Engineer: The target is a ChrR-like cupin domain-containing protein from Alphaproteobacteria.

Target sequence: MNVQREAPQATEKVSPNYNVDDVAWTEICPGAFVKVLAVDEENNCVDSLTKFEPNFTFDRHRHLSQAVAYVIEGEIKDVVSGEVCSKGTWISNEPGTVHQESSGKDGFVLYASLRSDTPNLVEVLDDDDNVIQLVTVADYKAILDNQ

Starting binder: DSEEREERREEWAKFRELIKRFYRLLFALEKSTDPDEQLELLRKMKKVLKKMAKLVDETDEEFNPAFRIFFRRLEELVEELEERIEEEEEEEDD

Computed backbone of the complex, before any changes:
């Protein structure tokens, strides 16, 4: 395989910078919200903000790709380990990581970046660890298109 | 207010159960190599979508705005699966 190292041709900027406060939150289940900032379907990359209401616990899930996050506000708690990540924490979840998160009394807001070799990003699990939903890049694209 | 929040959780629980049922059928279909079994699984998935459509029509969009988004995604997936199965059947008949 020959990797091209030619610099991209100069073009005018097409995708403007914007204030994320101008983007509406989408409630994805009672107590959890997502704001999708960018979706690259060709490269399976998603940038988003996630918000939990106070004292909310999301379903147990498995990351199928690397997911990184930065805590902007509040605290996120790992239900299993008990680890608490507050504002300013950089979090990295390797492919295959299974966890369940909750928010504290103030909720949380975080930035998340998901990058994958495939469109499959997250498996939602039930209490017996059976897969009950598959979350994909196209699901995030659909949220983006409806904001 | 607490009654409204309970209704939202109940609506989500119904939708979540249908999602779980849909994906269980999808995974079974992906493992199947028998066209007759694949068609039966697809028919069952369409029945789940019909129940989801009813739930989507009955919910207040402001309570669970993602219901319609998720439902449309599952509809598209079923359409893609149906096309794939029909193409495989045509090749087998040749």
């Amino acid at each position: 395989m020959n990797v091209q190292r030619e610099a991209p041709q100069a073009t005018e900027k097409v995708s403007p910078n914007y204030n994320v406060d101008d983007v509406a939150w989408t409630e994805i289940c009672p107590g959890a919200f997502v704001k999708v900032l960018a979706v690259d379907e060709e490269n399976n990359c998603v940038d988003s903000l996630t918000k939990f209401e106070p004292n909310f616990t999301f379903d147990r899930h498995r990351h199928l790709s690397q997911a990184v996050a930065y805590v902007i506000e509040g605290e996120i708690k790992d239900v299993v380990s008990g680890e608490v990540c507050s504002k300013g924490t950089w979090i990295s979840n390797e492919p295959g990581t299974v966890h369940q998160e909750s928010s504290g009394k103030d909720g949380f807001v975080l930035y998340a970046s998901l990058r994958s070799d495939t469109p499959n990003l997250v498996e939602v699990l039930d209490d017996d660890d059976n897969v009950i939903q598959l979350v994909t890049v196209a699901d995030y694209k659909a949220i983006l298109d409806n904001q | 207010d607490s009654e409204e929040r309970e209704e939202r959780r109940e609506e989500w629980a119904k939708f979540r159960e249908l999602i779980k049922r849909f994906y269980r059928l999808l995974f079974a279909l992906e493992k199947s190599t028998d066209p007759d079994e694949q068609l039966e699984l697809l028919r069952k998935m369409k029945k789940v979508l019909k129940k989801m459509a009813k739930l989507v029509d009955e919910t207040d969009e402001e309570f669970n705005p993602a219901f319609r988004i998720f439902f449309r995604r599952l509809e598209e997936l079923v359409e893609e699966l149906e096309e794939r199965i029909e193409e495989e059947e045509e090749e087998e008949d040749d």

Analyst: All structures and mutation effects here are inferred from computational predictions, not measured.

Engineer: Binder Trp12 rests against target Cys29 and Pro30, and binder Phe27 against target Val131. Does p.Trp12Phe with p.Phe27Tyr lose or gain affinity?

Analyst: It loses predicted affinity, so the starting binder remains the working design. Both rings keep their partners, leaving the loss unexplained.

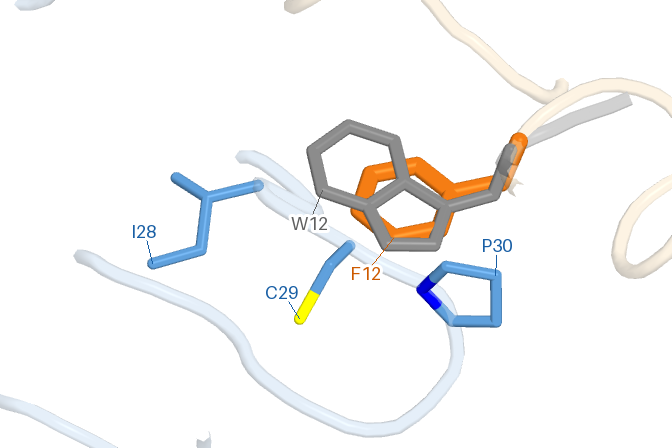
Binder p.Trp12Phe, old side chain gray and new orange, with target Ile28, Cys29 and Pro30 in blue. The close-ups each come from a single predicted structure, whose polar contacts are dashed; the text counts only contacts that most of the models share.

Engineer: Binder Pro65 grazes target Glu27, while binder Arg73 lies against target Ala138 and Ala142 and salt-bridges Asp139. Is p.Pro65His with p.Arg73Tyr a downgrade?

Analyst: Yes, a large predicted downgrade. The histidine hydrogen-bonds to target Asn146's backbone, but the tyrosine retains only Ala138. Losing the charge pair probably outweighs the new bond.

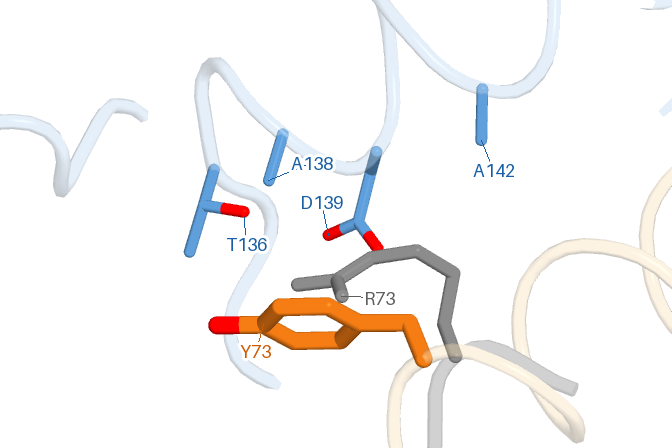
Binder p.Arg73Tyr with target Ala138, Asp139 and Ala142.

Engineer: Binder Leu26 and Glu61 have no lasting target contacts. Does p.Leu26Tyr with p.Glu61Pro make a stronger binder?

Analyst: Yes, stronger as modelled, and both enter the working design. The tyrosine brushes target Leu134, the proline has no steady partner, and binder Trp12 gains target Ile28. The benefit may be indirect, and neither mutation can be credited alone.

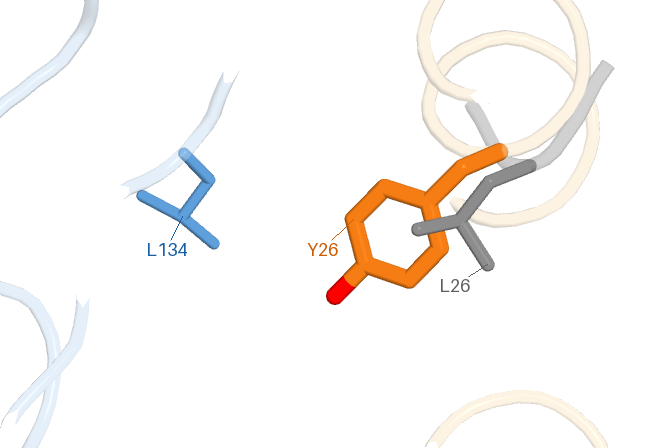
Binder p.Leu26Tyr with target Leu134.

Engineer: Binder Arg5 pairs with target Glu53, binder Arg9 touches target Pro30, and binder Arg73 pairs with target Asp139. Does combining p.Arg5Phe, p.Arg9Asn and p.Arg73Phe raise or lower affinity?

Analyst: Predicted affinity falls sharply. The new residues at 5 and 9 touch target Pro30, and the ring at 73 meets Ala138 and Asp139. Both salt bridges vanish, a likely cause, and binder Phe70 leaves target Ile28.

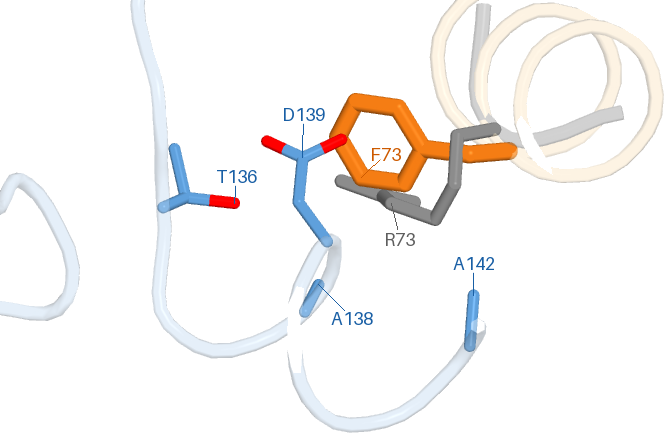
Binder p.Arg73Phe with target Ala138, Asp139 and Ala142.

Engineer: Binder Trp12 covers target Ile28 through Pro30, and binder Arg73 spans target Ala138, Asp139 and Ala142. Is p.Trp12Asn with p.Arg73Lys a step down?

Analyst: Yes, a steep one in the prediction. The asparagine reaches only target Pro30. The lysine keeps the salt bridge but loses both alanines, and bonds to target Leu134's backbone while binder Tyr23 loses that bond. Charge alone apparently cannot make up for lost packing.

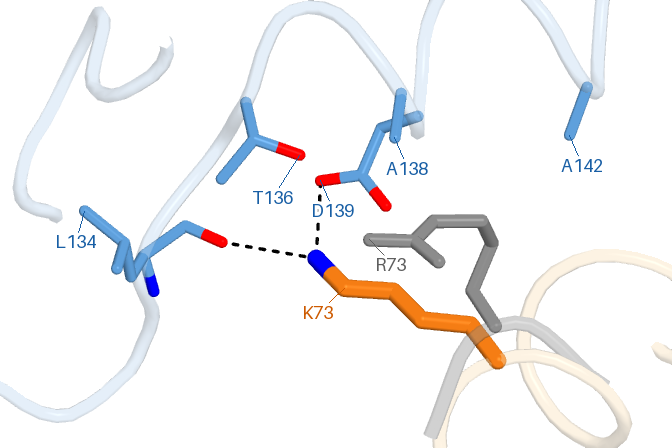
Binder p.Arg73Lys with target Leu134, Ala138, Asp139 and Ala142.

Engineer: Binder Ile19 touches target Gln133, binder Lys20 meets target Ile132, and binder Ile69 contacts target Ala142 and Asn146. Do p.Ile19Pro, p.Lys20Leu and p.Ile69Leu together strengthen binding?

Analyst: No, predicted binding is far weaker. Binder Leu20 keeps target Ile132 and binder Leu69 trades target Asn146 for Ile143, but the proline loses contact and the binder shifts. Proline lacks a backbone hydrogen-bond donor and may distort the first helix.

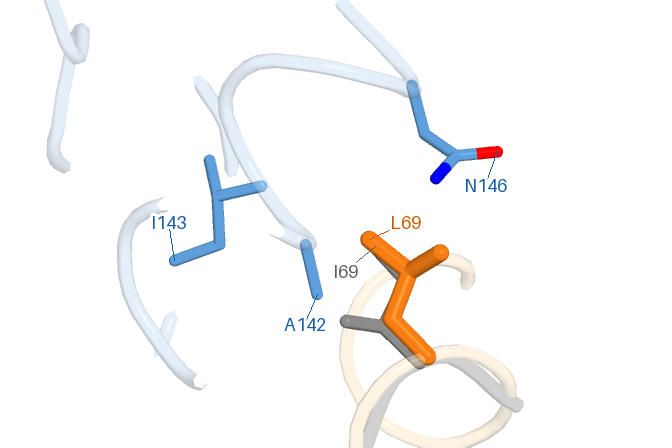
Binder p.Ile69Leu with target Ala142, Ile143 and Asn146.

Engineer: Binder Trp12 covers target Ile28 through Pro30, binder Arg16 pairs with target Asp59, and binder Pro65 has no steady partner. Does the p.Trp12Phe, p.Arg16Lys and p.Pro65Lys mutant lose or gain affinity?

Analyst: It gains predicted affinity and becomes the working design. Binder Phe12 keeps target Cys29 and Pro30, binder Lys16 preserves the salt bridge, and binder Ala66 picks up target Ile28. Binder Lys65 lies against target Asn146 and hydrogen-bonds to its backbone. That plausibly helps, though no mutant isolates it.

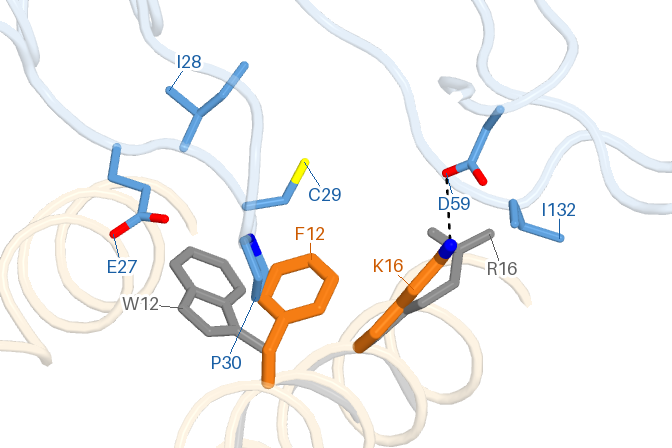
Binder p.Trp12Phe and p.Arg16Lys with target Ile28, Cys29, Pro30 and Asp59.

Engineer: Binder Phe27 touches target Val131, binder Ala66 touches target Ile28, and the binder's terminal Asp94 has no stable contact. Is combining p.Phe27Tyr, p.Ala66Tyr and p.Asp94Gln a downgrade?

Analyst: Yes, a predicted downgrade. Contacts at 27 and 94 are unchanged. Binder Tyr66 reaches target Thr26 and Ile28, while binder Phe70 moves from target Ile28 to Gln133, suggesting crowding. Tyrosine at 27 may also contribute, having now appeared in two setbacks.

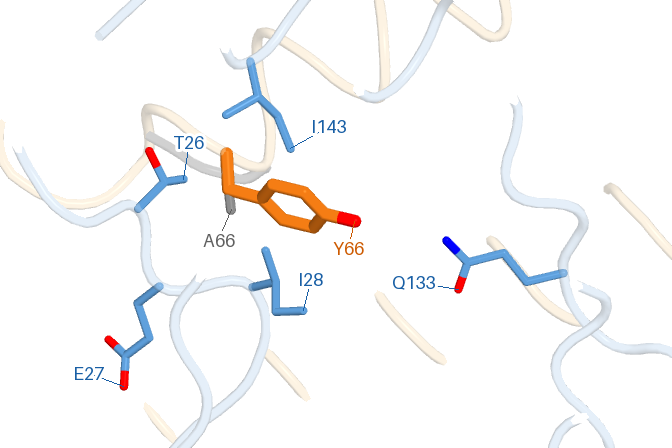
Binder p.Ala66Tyr with target Thr26, Ile28 and Gln133.

Engineer: Binder Tyr23 lies along target Ile132 through Leu134, bonding to the latter's backbone, and binder Phe70 touches target Ile28. Is the p.Tyr23Glu and p.Phe70Tyr mutant stronger?

Analyst: No, it is predicted to be much weaker. The glutamate keeps the bond but packs only against target Gln133. The new tyrosine leaves target Ile28 for Gln133, Asp139 and Leu134's backbone. Lost hydrophobic packing probably outweighs the added polar contacts.

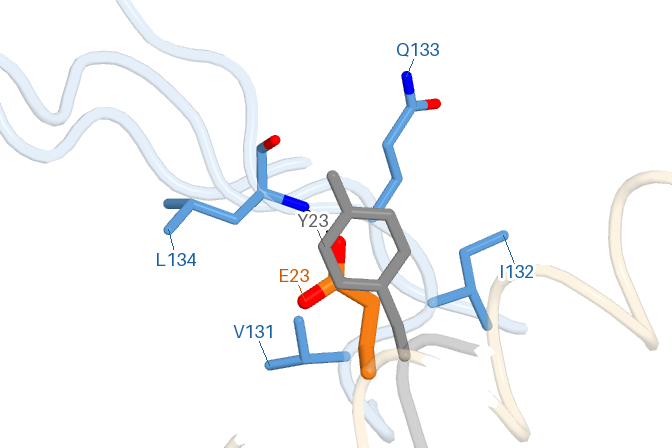
Binder p.Tyr23Glu with target Ile132, Gln133 and Leu134.

Engineer: Binder Phe12 meets target Cys29 and Pro30, binder Lys65 holds target Asn146, and binder Arg73 pairs with target Asp139. Which way does affinity move with p.Phe12Leu, p.Lys65Leu and p.Arg73Lys?

Analyst: Far downward, by prediction. The binder cannot be placed reliably, so no contacts explain the loss.

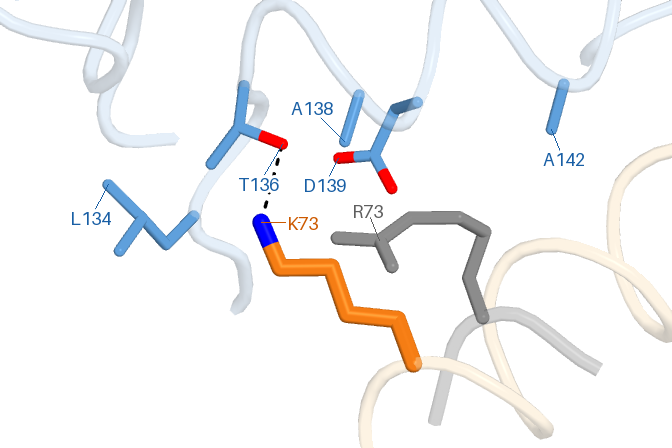
Binder p.Arg73Lys with target Ala138, Asp139 and Ala142.

Engineer: Binder Arg8 salt-bridges target Glu27, and binder Tyr23 follows the target strand from Ile132 to Leu134. Is p.Arg8Gln with p.Tyr23Arg a setback?

Analyst: Yes, a large computed setback. The glutamine touches target Pro30 instead, and the arginine meets target Val131 and Ile132. Losing both the salt bridge and the backbone bond is the likely cost.

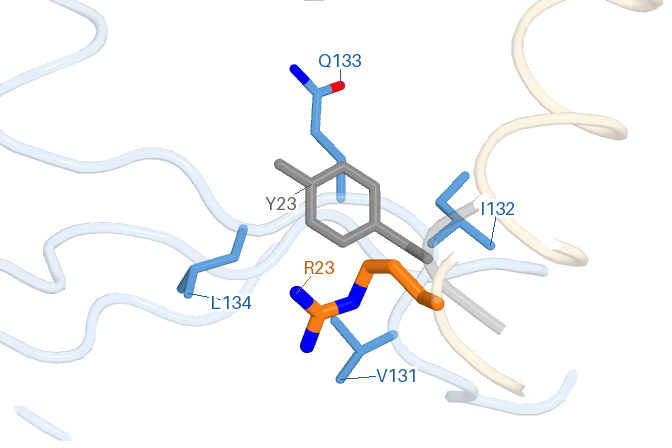
Binder p.Tyr23Arg with target Val131 through Leu134.

Engineer: Binder Arg9 touches target Pro30, and binder Phe27 touches target Val131. Does p.Arg9Glu with p.Phe27His bind more tightly?

Analyst: No, modelled binding is far weaker. The glutamate keeps target Pro30, but the more polar histidine loses Val131. That lost packing could matter, as could adding negative charge near an acidic surface.

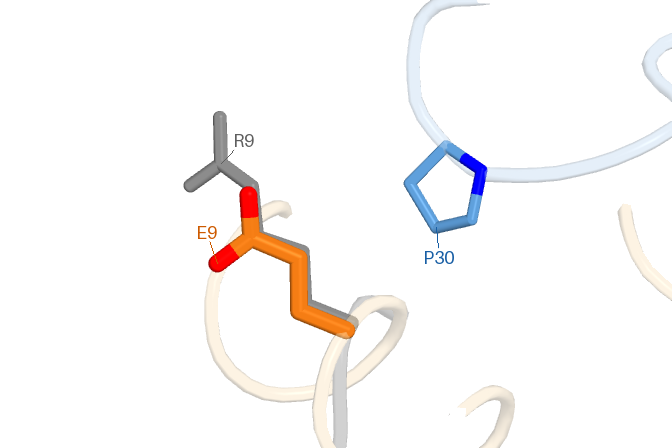
Binder p.Arg9Glu with target Pro30.

Engineer: Binder Phe12 covers target Cys29 and Pro30, and binder Arg73 spans target Ala138, Asp139 and Ala142. Does p.Phe12Ile with p.Arg73Leu lose or gain affinity?

Analyst: It loses heavily in predicted affinity. Removing both ring and charge may be responsible, but there is no dependable bound arrangement to inspect.

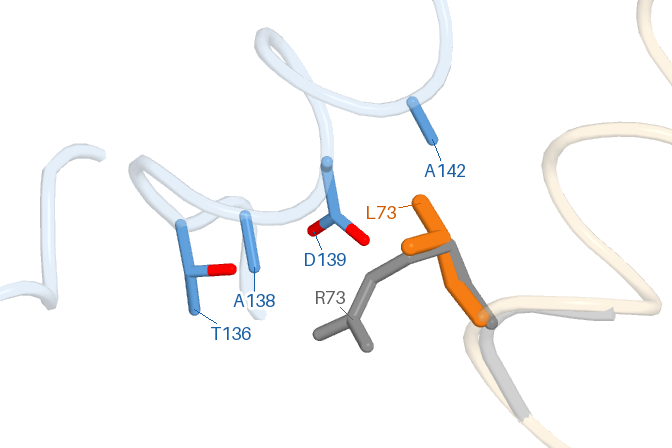
Binder p.Arg73Leu, overlaid on the working design's pose, with target Ala138, Asp139 and Ala142.

Engineer: Binder Phe12, Lys65 and Arg73 still engage target Cys29 and Pro30, Asn146, and the Asp139 patch, respectively. Is combining p.Phe12Tyr, p.Lys65Leu and p.Arg73Lys a downgrade?

Analyst: Yes, a severe predicted downgrade. The tyrosine adds a hydrogen bond to target Asp59, but leucine cannot keep the one to Asn146. Lysine again takes over binder Tyr23's bond to target Leu134, suggesting it substitutes poorly for arginine here.

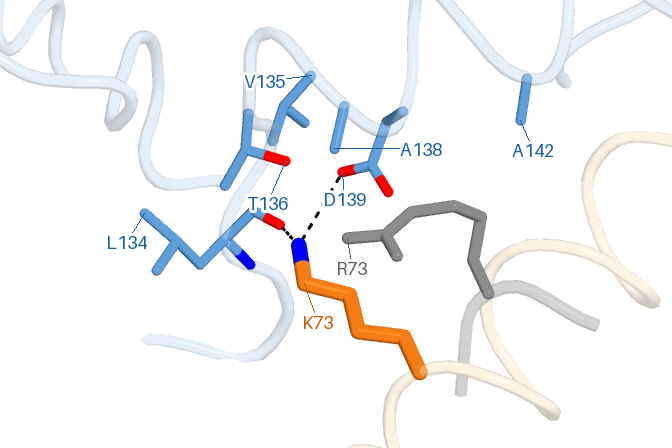
Binder p.Arg73Lys with target Leu134, Ala138, Asp139 and Ala142.

Engineer: Binder Lys65 bonds to target Asn146, binder Ile69 meets target Ala142, Ile143 and Asn146, and binder Arg73 pairs with target Asp139. Is the p.Lys65Thr, p.Ile69Phe and p.Arg73Leu mutant stronger?

Analyst: No, it is expected to be far weaker. The threonine skims target Glu27, and the leucine touches Asp139 without a charge pair. The phenylalanine meets target Ile143 and Ile28, possibly displacing binder Ala66 and Phe70, which both lose the latter.

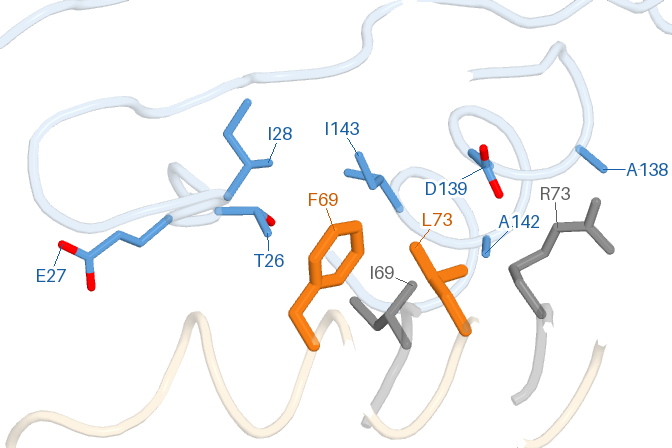
Binder p.Ile69Phe and p.Arg73Leu with target Ile28, Asp139, Ala142 and Ile143.

Engineer: Binder Arg5 pairs with target Glu53, and binder Lys20 rests on target Ile132. Does p.Arg5Glu with p.Lys20Arg raise or lower affinity?

Analyst: It lowers predicted affinity. The new arginine keeps target Ile132, but the glutamate loses contact, plausibly because target Glu53 now repels it.

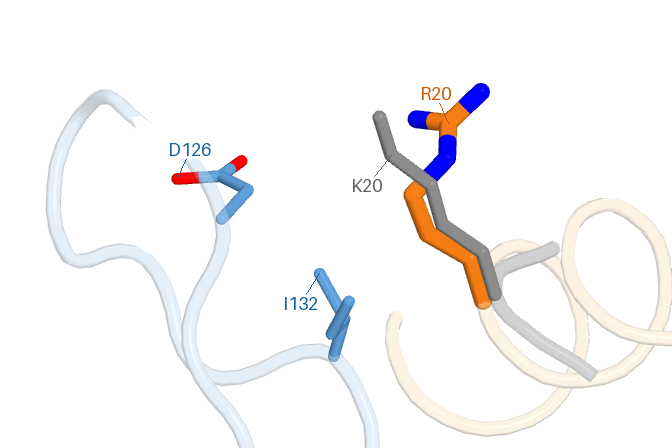
Binder p.Lys20Arg with target Asp126 and Ile132.

Engineer: Which design is best overall?

Analyst: The working design carrying p.Trp12Phe, p.Arg16Lys, p.Leu26Tyr, p.Glu61Pro and p.Pro65Lys. It is predicted to bind better than the start, with a confidently modelled interface.

Final sequence: DSEEREERREEFAKFKELIKRFYRLYFALEKSTDPDEQLELLRKMKKVLKKMAKLVDETDPEFNKAFRIFFRRLEELVEELEERIEEEEEEEDD

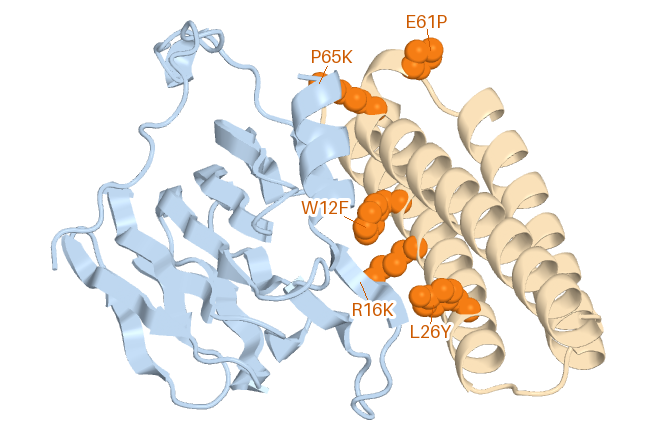
The final complex, target pale blue and binder pale orange, with mutated side chains as orange spheres.

Engineer: What does this target want from a binder?

Analyst: On the binder's first helix, the predictions favor positive residues at 5, 8 and 16, facing target Glu53, Glu27 and Asp59. They also favor a hydrophobic ring at 12 over target Cys29 and Pro30, tyrosine at 23 along target Ile132 through Leu134, and phenylalanine at 27 against target Val131.

On the third helix, they favor lysine at 65 for target Asn146, small alanine at 66 and phenylalanine at 70 sharing target Ile28, isoleucine at 69 against the target helix, and arginine at 73 for target Asp139. Every mutant replacing that arginine fares far worse, even with lysine.

Mutations come in groups, so individual roles remain inferences, but the predictions disfavor proline at binder position 19, charged replacements at 23, acids at 5 or 9, and bulky rings at 66 or 69.